The binder covers a surface of a bacterial four helix bundle protein where helices and their connecting loops present hydrophobic side chains among several acidic ones. It is an antibody Fv. Nothing here has been measured: the structures and the effects of mutations are all computed predictions.

Target sequence: MNQNQKSYVFTDLIVWQKAHKLTLIVYSITQSLPHEEIYSLTSQFRRSAISVPANIAEGFRRKGKFDKLKFLNYAQGSLEETRYYAILSKDLGYVDFNMLDLLSESITEVSFLLNSYSSTIAKNDYKSSSNFS

Starting Fv: VH: QVQLVQSGAEVKKPGSSVKVSCKASGGSINRHLVSWVRQAPGQGLEYLGEVLPIVGTTNYNKKFKGRVTITADKSTSTAYMELSSLRSEDTAVYYCARLGYVYPRGKKPKDYWGQGTMVTVSS VL: DVVMTQSPLSLPVTLGQPASISCRSSQSFLNFDEASAINWFQQRPGQSPRRLIYKLSKRFSGVPDRFSGSGSGTDFTLKISRVEAEDVGVYYCMQILKRQPTFGQGTKLEIK

Backbone model:
Amino acid sequence: MNQNQKSYVFTDLIVWQKAHKLTLIVYSITQSLPHEEIYSLTSQFRRSAISVPANIAEGFRRKGKFDKLKFLNYAQGSLEETRYYAILSKDLGYVDFNMLDLLSESITEVSFLLNSYSSTIAKNDYKSSSNFS
Amino acid sequence: QVQLVQSGAEVKKPGSSVKVSCKASGGSINRHLVSWVRQAPGQGLEYLGEVLPIVGTTNYNKKFKGRVTITADKSTSTAYMELSSLRSEDTAVYYCARLGYVYPRGKKPKDYWGQGTMVTVSS
Amino acid sequence: DVVMTQSPLSLPVTLGQPASISCRSSQSFLNFDEASAINWFQQRPGQSPRRLIYKLSKRFSGVPDRFSGSGSGTDFTLKISRVEAEDVGVYYCMQILKRQPTFGQGTKLEIK
């Protein structure tokens, strides 16, 4: 078989790769949060972070432009929620400015990549070799 | 208890490179920032950069402009700092540290420092 | 870059007396929250550095309560209420904003 774009999967998406890295950063931070946060901040922070790459992956499998954009919009919402939990973690005294800045840089990068990917989808221009069915 | 053990002292010629290792025992560094700091003889502390091993994300002191490369091997819980194009002014003790930037409520944070690695650059 | 300037650079102190070390930043920390980026380190002779103070005024694990940190704006202070023989060493302030940490040049504390 030719090695063309037919093997393209969501893990090839740069936006997904960066969102996955953000999720791993959130897990690294939340592992050190106090036990009292397990069912509150830790749970919410991890949930919102996981949802970013999860929604990107789900949108990738959707067939219509509108459905793809809907899931990318969900990913953006979850990303902003993750930004809130990063700020909250700092304001509650759990993380310092070094860690907040690391998170903010990662979140901003993912946001930029989400916007770029969504713009490509909105133009009905599947540069990544997605086919209409 | 986490301990950071660094590689031994090195003597290098100008223009060469050095790679210092920092191995964790009694715990992992994979989910923690590992920072590198140096100290020239009789001088103060100077930040070089850091890595978060689980994702490979790095940050560097802009002063070094690409001469520093910081990496990690997750399988061995070891961080590395490579400094290229060595000059005599790079003669220093190089420290690795796992600095605690996440602060559990009700507990005091902890840092872990390596013992330091003397790098001497002489012709 | 935020430059941290310490004074004095050399601090001879009589055993049992207080000591005060100043650290001045080249840029103002606009509010109390940003001042929480200020840390203090101690390096005893022949040893690796250790952190004494984080978040401007919080003592790190194992740090005696004779050490205290304070400050605002551009001016920050480490105080030792009663200097002991084990306090000999070099003290550094450090700021951590914007992922470009910078240290002061150090203050060498010695017993007279």
């Amino acid at each position: 078989m030719n090695q063309n774009q037919k093997s393209y999967v969501f893990t090839d998406l740069i936006v997904w790769q960066k969102a996955h890295k953000l999720t791993l950063i959130v897990y690294s931070i939340t592992q050190s949060l106090p036990h009292e946060e397990i069912y509150s901040l830790t749970s919410q922070f991890r949930r919102s972070a996981i949802s970013v790459p999860a929604n990107i992956a789900e949108g990738f499998r959707r067939k219509g432009k509108f459905d793809k954009l809907k899931f990318l919009n969900y990913a953006q919402g979850s990303l902003e929620e993750t930004r809130y939990y990063a700020i909250l973690s700092k304001d509650l005294g759990y993380v310092d400015f070094n860690m907040l800045d690391l998170l903010s840089e990662s979140i901003t990068e993912v946001s930029f990549l989400l916007n770029s990917y969504s713009s490509t989808i909105a133009k009905n221009d599947y540069k990544s070799s997605s086919n209409f069915s | 208890q986490v301990q950071l053990v660094q590689s031994g002292a090195e003597v290098k010629k100008p223009g060469s490179s050095v790679k210092v290792s920092c191995k964790a025992s009694g715990g992992s560094i994979n989910r923690h920032l590992v920072s590198w700091v140096r100290q020239a003889p009789g001088q103060g502390l100077e930040y070089l950069g850091e890595v978060l091993p689980i994702v490979g994300t790095t940050n560097y002191n802009k002063k070094f402009k690409g001469r520093v490369t910081i990496t990690a091997d997750k399988s061995t819980s070891t961080a590395y700092m490579e400094l290229s194009s060595l000059r005599s002014e790079d003669t220093a003790v190089y420290y690795c540290a796992r600095l605690g930037y996440v602060y559990p409520r009700g507990k005091k944070p902890k840092d872990y420092w390596g013992q330091g690695t003397m790098v001497t650059v002489s012709s | 870059d935020v430059v941290m300037t310490q004074s004095p650079l050399s601090l001879p102190v009589t055993l049992g007396q207080p000591a005060s070390i100043s650290c001045r930043s080249s840029q103002s920390f606009l509010n109390f929250d940003e001042a929480s980026a200020i840390n203090w380190f101690q390096q005893r002779p022949g040893q690796s550095p250790r952190r004494l103070i984080y978040k401007l005024s919080k003592r790190f694990s194992g740090v005696p309560d004779r050490f205290s940190g304070s400050g605002s704006g551009t001016d920050f202070t480490l105080k030792i209420s009663r200097v002991e023989a084990e306090d000999v060493g070099v003290y550094y302030c450090m700021q951590i904003l914007k992922r470009q940490p910078t240290f002061g040049q150090g203050t060498k504390l010695e017993i007279k």

The prefixes H: and L: mark heavy and light chain residues, and target residues have no prefix. Numbering is sequential along each chain and follows no antibody scheme.

At the start, CDR-H3 pairs its backbone with target loop residues Y94 and D96. CDR-H1 and CDR-H2 lie against the helix running from K21 to Q31, while the light chain surrounds F97 and reaches K90, D101 and E105. Each variant is built on, and compared with, the best design so far, called the template.

Under the L:K98->L variant, interaction with the target is predicted to be strongly disfavoured. In the template, this CDR-L3 lysine hydrogen bonds to D101 through its backbone. The variant cannot be placed reliably on the target, so its contacts are unknown. Leucine has the same backbone groups, which suggests that the cost lies in loop shape or in losing a positive charge near an acidic surface.

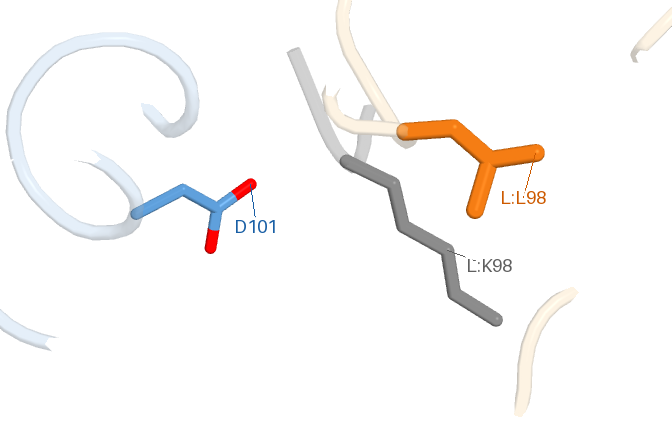
L:K98->L near D101, with the variant laid onto the template's pose, the old side chain gray, the new one orange and the target blue. Only one of the repeated predictions is pictured each time, with dashes for its possible hydrogen bonds; the text follows the consensus of the predictions, so the two can differ.

Let's talk about H:R31->S together with H:V55->L. The pair badly hurts predicted binding. The CDR-H1 arginine rests against S28 and Q31 and hydrogen bonds to Q31, while the CDR-H2 valine sits on K21, L24 and I25. Serine may be too short or leucine too bulky, but no dependable pose emerges and neither mutation can be blamed alone.

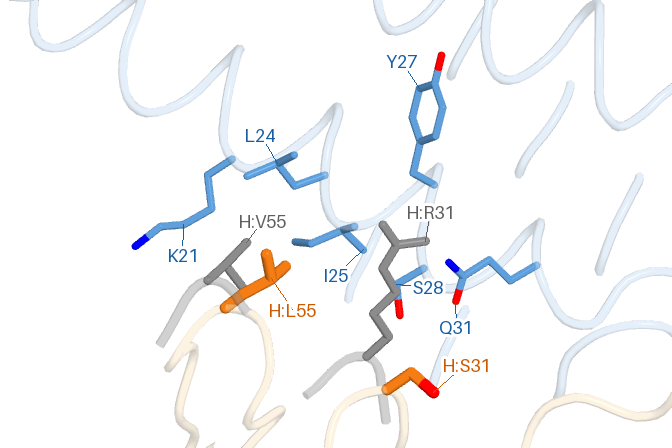
H:R31->S and H:V55->L beside K21, L24, I25, S28 and Q31.

Within the binder, the H:R31->H change increases predicted affinity. Histidine keeps the packing against S28 and Q31, and the hydrogen bond moves from Q31 to S28. A compact polar ring plausibly suits this helix face better than a long, flexible arginine. This variant becomes the template.

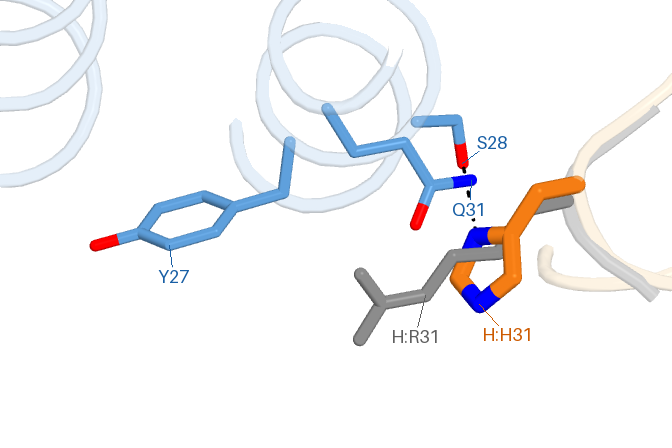
H:R31->H beside Y27, S28 and Q31.

With H:Y101->H, the modelled interaction is favoured. The CDR-H3 tyrosine pairs its backbone with D96 and lies against D96 and N98. Histidine preserves all this, adds a further hydrogen bond to D96 and reaches M99. Elsewhere, L:K55 gains contact with G93 and L:I96 with N98, while CDR-H3 gives up some packing on Y94 and V95. The smaller ring seems a better partner for the aspartate, and the mutation is carried forward.

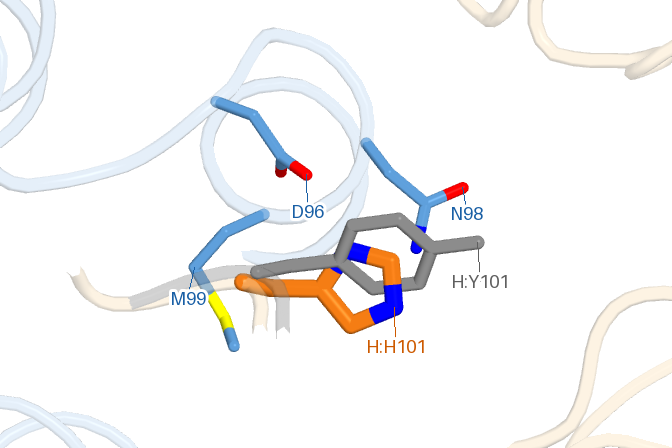
H:Y101->H with D96, N98 and M99.

Consider L:R99->Y, which hurts predicted binding. This CDR-L3 arginine lies along D101 and forms a salt bridge with E105. Tyrosine touches and hydrogen bonds to both, using its backbone for D101, but carries no charge. H:L33 also loses contact with L102. Neutral hydrogen bonds appear to be a poor substitute for the ion pair, so arginine stays.

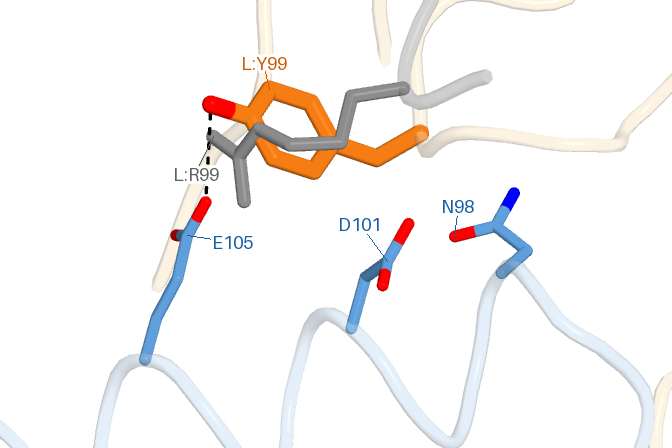
L:R99->Y with N98, D101 and E105.

The L:D33->G change leaves computed affinity about the same. In CDR-L1, the aspartate forms a salt bridge with K90 but also sits near the like charge of D91. Glycine only grazes K90 and F97. Removing an attraction and a repulsion together may cancel out, and the template is unchanged.

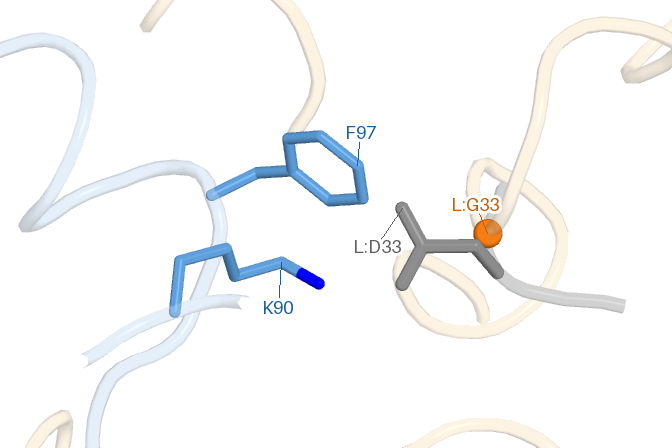
L:D33->G near K90 and F97.

Under the L:A37->S variant, the interaction is expected to be essentially unaffected. Alanine and serine both make only glancing contact with F97 from CDR-L1, and the added hydroxyl finds no partner on the target. L:I96 shifts from N98 to D96 without evident benefit. Alanine is retained.

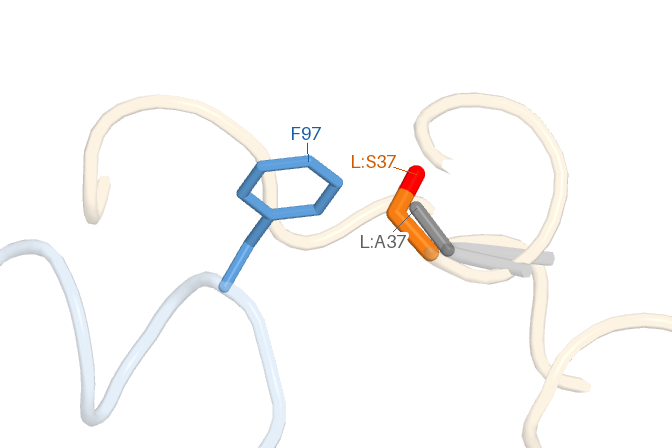
L:A37->S next to F97.

Now take H:H32->L. It severely hurts predicted binding. The CDR-H1 histidine only brushes S32, and leucine makes no lasting contact, although H:V102 and H:Y103 gain packing on V95. These contacts do not explain so large a loss. Histidine may help hold the neighbouring loops in shape, and it remains in the template.

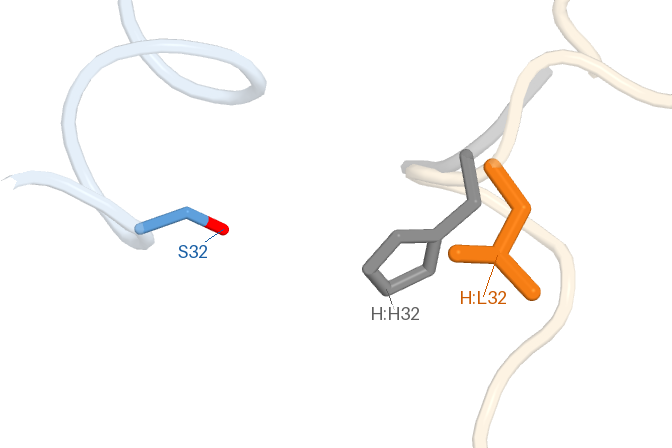
H:H32->L near S32.

In CDR-L3, the L:R99->E change decreases predicted affinity. Arginine's packing on D101 and salt bridge with E105 disappear, and glutamate finds no stable contact, probably because both acids repel it. As with tyrosine, H:L33 loses L102. Both replacements point to the value of a positive charge here, and neither is kept.

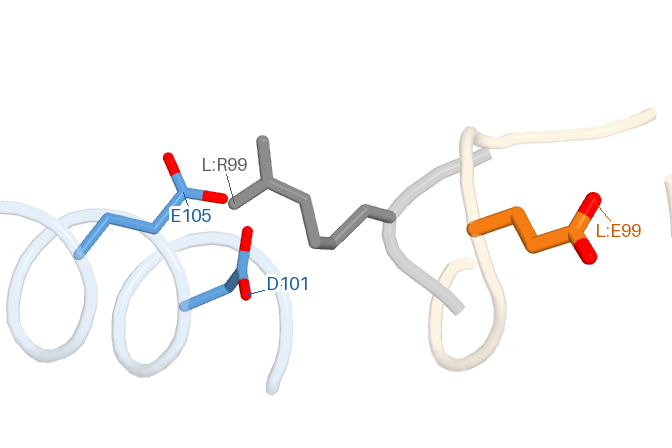
L:R99->E with D101 and E105.

With H:Y103->R, the modelled interaction is disfavoured. Arginine preserves the CDR-H3 backbone pairing with Y94, but loses tyrosine's hydrogen bond and packing with D96. The hydrogen bonds from H:R105 to Y94 and from L:K55 to the G93 backbone also go. A nearby aspartate is apparently no guarantee that a positive side chain will fit, and tyrosine stays.

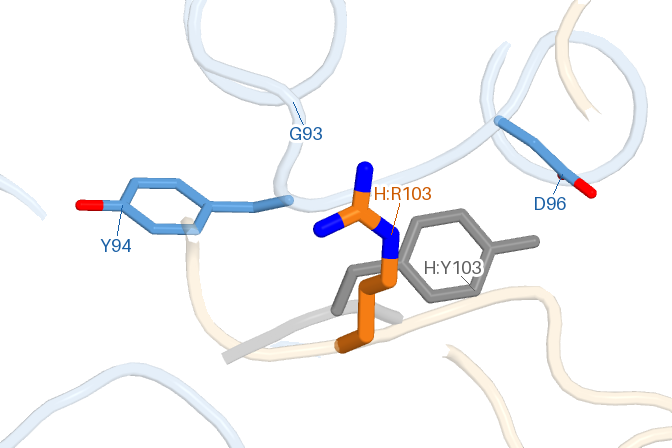
H:Y103->R beside G93, Y94 and D96.

Let's look at H:L33->F, which greatly weakens predicted binding. Both side chains reach from CDR-H1 to the hydrophobic pair M99 and L102. With phenylalanine, H:H101 gains a hydrogen bond to N98, but H:L52 comes off I25 and L:K55 loses its packing on G93. The larger ring may wedge other parts of the interface apart. The template keeps leucine.

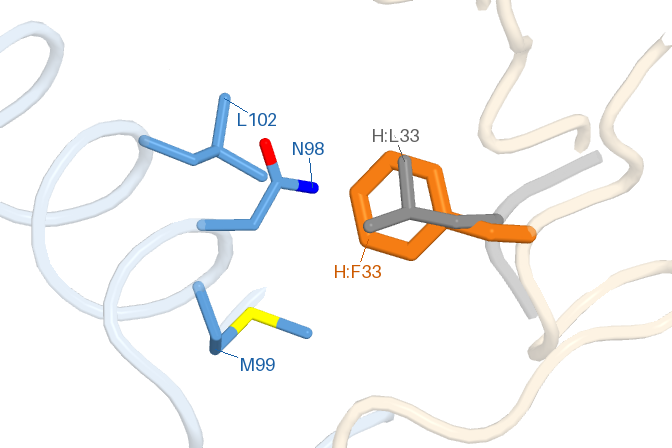
H:L33->F with N98, M99 and L102.

The L:L97->W change does not appreciably alter computed affinity. Tryptophan rests on F97 just as the CDR-L3 leucine does, while L:I96 trades N98 for D96 and L:K55 loses packing on G93. There seems to be room for a large ring but no net reward, so it is not adopted.

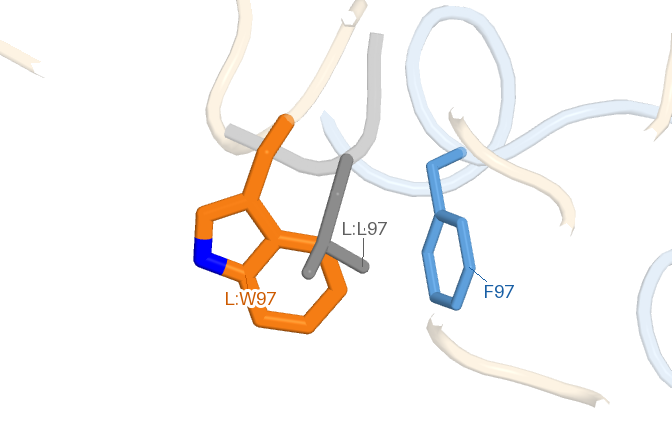
L:L97->W against F97.

Under the L:L97->I variant, the predicted interaction is essentially unaffected. Isoleucine also covers F97, and L:I96 picks up contact with D96. Since leucine, isoleucine and tryptophan fare alike, the exact shape of this hydrophobic side chain appears to matter little. Leucine stays.

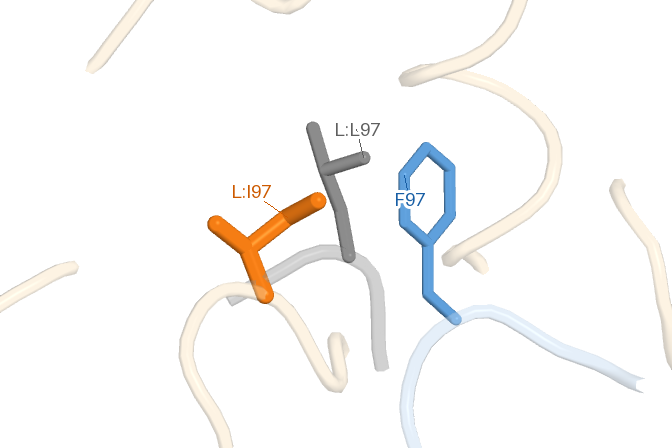
L:L97->I against F97.

Let's talk about H:H101->R combined with H:P104->Y, both in CDR-H3. Together they sharply reduce predicted binding. Arginine keeps histidine's backbone pairing and packing, and forms a salt bridge with D96. Tyrosine lies against S32, P34 and Y94, where proline only skims the first two. Yet H:V102 loses I29, and the hydrogen bonds from H:R105 to Y94 and L:K55 to G93 vanish. Added bulk or the loss of proline's rigidity may distort the loop, but the two mutations cannot be judged separately. Both are dropped.

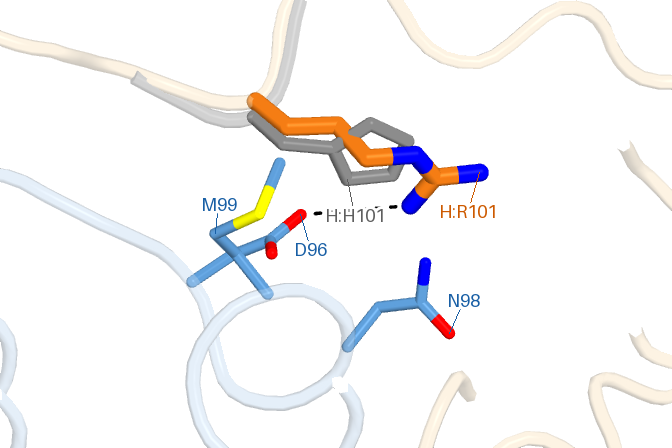
H:H101->R with D96, N98 and M99.

Within CDR-H2, the H:V55->T change leaves expected affinity about where it is. Threonine, similar to valine in shape but more polar, keeps K21 and L24, loses I25 and adds a backbone hydrogen bond to K21. H:Y103 also gains packing on Y94 and V95. The gains and the loss seem to balance, and valine is retained.

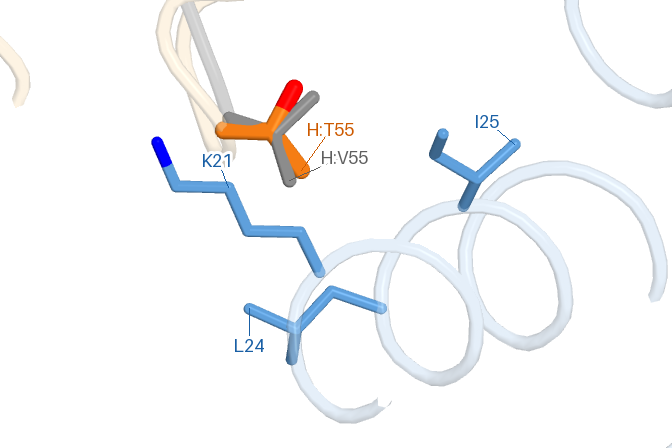
H:V55->T beside K21, L24 and I25.

With L:D33->N, the modelled interaction is largely unaffected. Asparagine makes only faint contact with K90, D91 and F97, giving up both the salt bridge to K90 and the repulsion from D91. This matches the glycine result and supports the idea that the charge brings little net benefit. The template stands.

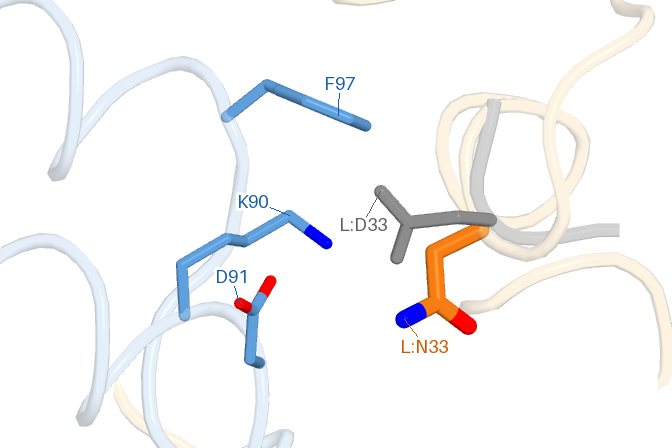
L:D33->N near K90, D91 and F97.

Consider L:F32->S together with L:I96->N. The pair helps predicted binding. At the CDR-L1 position, neither phenylalanine nor serine holds a contact with the target. In CDR-L3, asparagine lies against N98 as isoleucine does, and nearby L:R99 gains a salt bridge with D101. The more polar side chains may let the loops settle against this acidic region, though neither mutation can be credited alone. Both are carried forward.

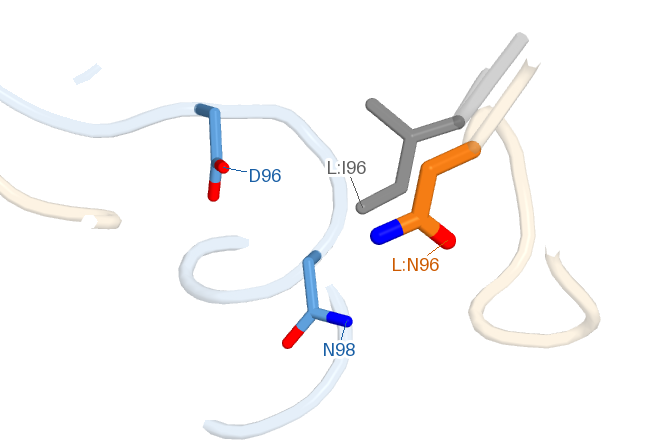
L:I96->N beside D96 and N98.

That variant is the best design overall. It carries H:R31->H, H:Y101->H, L:F32->S and L:I96->N, has a confidently modelled interface and is predicted to bind far better than the start.

Final Fv: VH: QVQLVQSGAEVKKPGSSVKVSCKASGGSINHHLVSWVRQAPGQGLEYLGEVLPIVGTTNYNKKFKGRVTITADKSTSTAYMELSSLRSEDTAVYYCARLGHVYPRGKKPKDYWGQGTMVTVSS VL: DVVMTQSPLSLPVTLGQPASISCRSSQSFLNSDEASAINWFQQRPGQSPRRLIYKLSKRFSGVPDRFSGSGSGTDFTLKISRVEAEDVGVYYCMQNLKRQPTFGQGTKLEIK

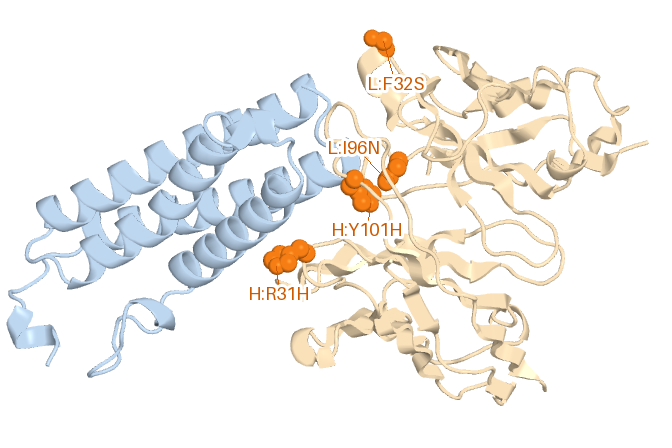
The final complex, with the target pale blue, the binder pale orange and the side chains that differ from the start as orange spheres.

Against this target, the predictions favour a CDR-H3 that pairs its backbone with Y94 and D96, with hydrogen bonding rings, H:H101 and H:Y103, engaging D96. They also favour a compact polar ring at H:31 facing S28 and Q31, a leucine-sized side chain at H:33 on M99 and L102, and a positive charge at L:99 for D101 and E105. Serine at L:32 and asparagine at L:96 are favoured as a pair. There is more latitude at H:55, L:33 and L:37, and among hydrophobic side chains at L:97.

The changes they argue against are an aromatic ring at H:33, a neutral or acidic replacement for L:R99, arginine at H:103, and the pairs H:R31->S with H:V55->L and H:H101->R with H:P104->Y. They also favour keeping H:H32 and L:K98, where leucine is very costly even though the original side chains show little direct contact with the target.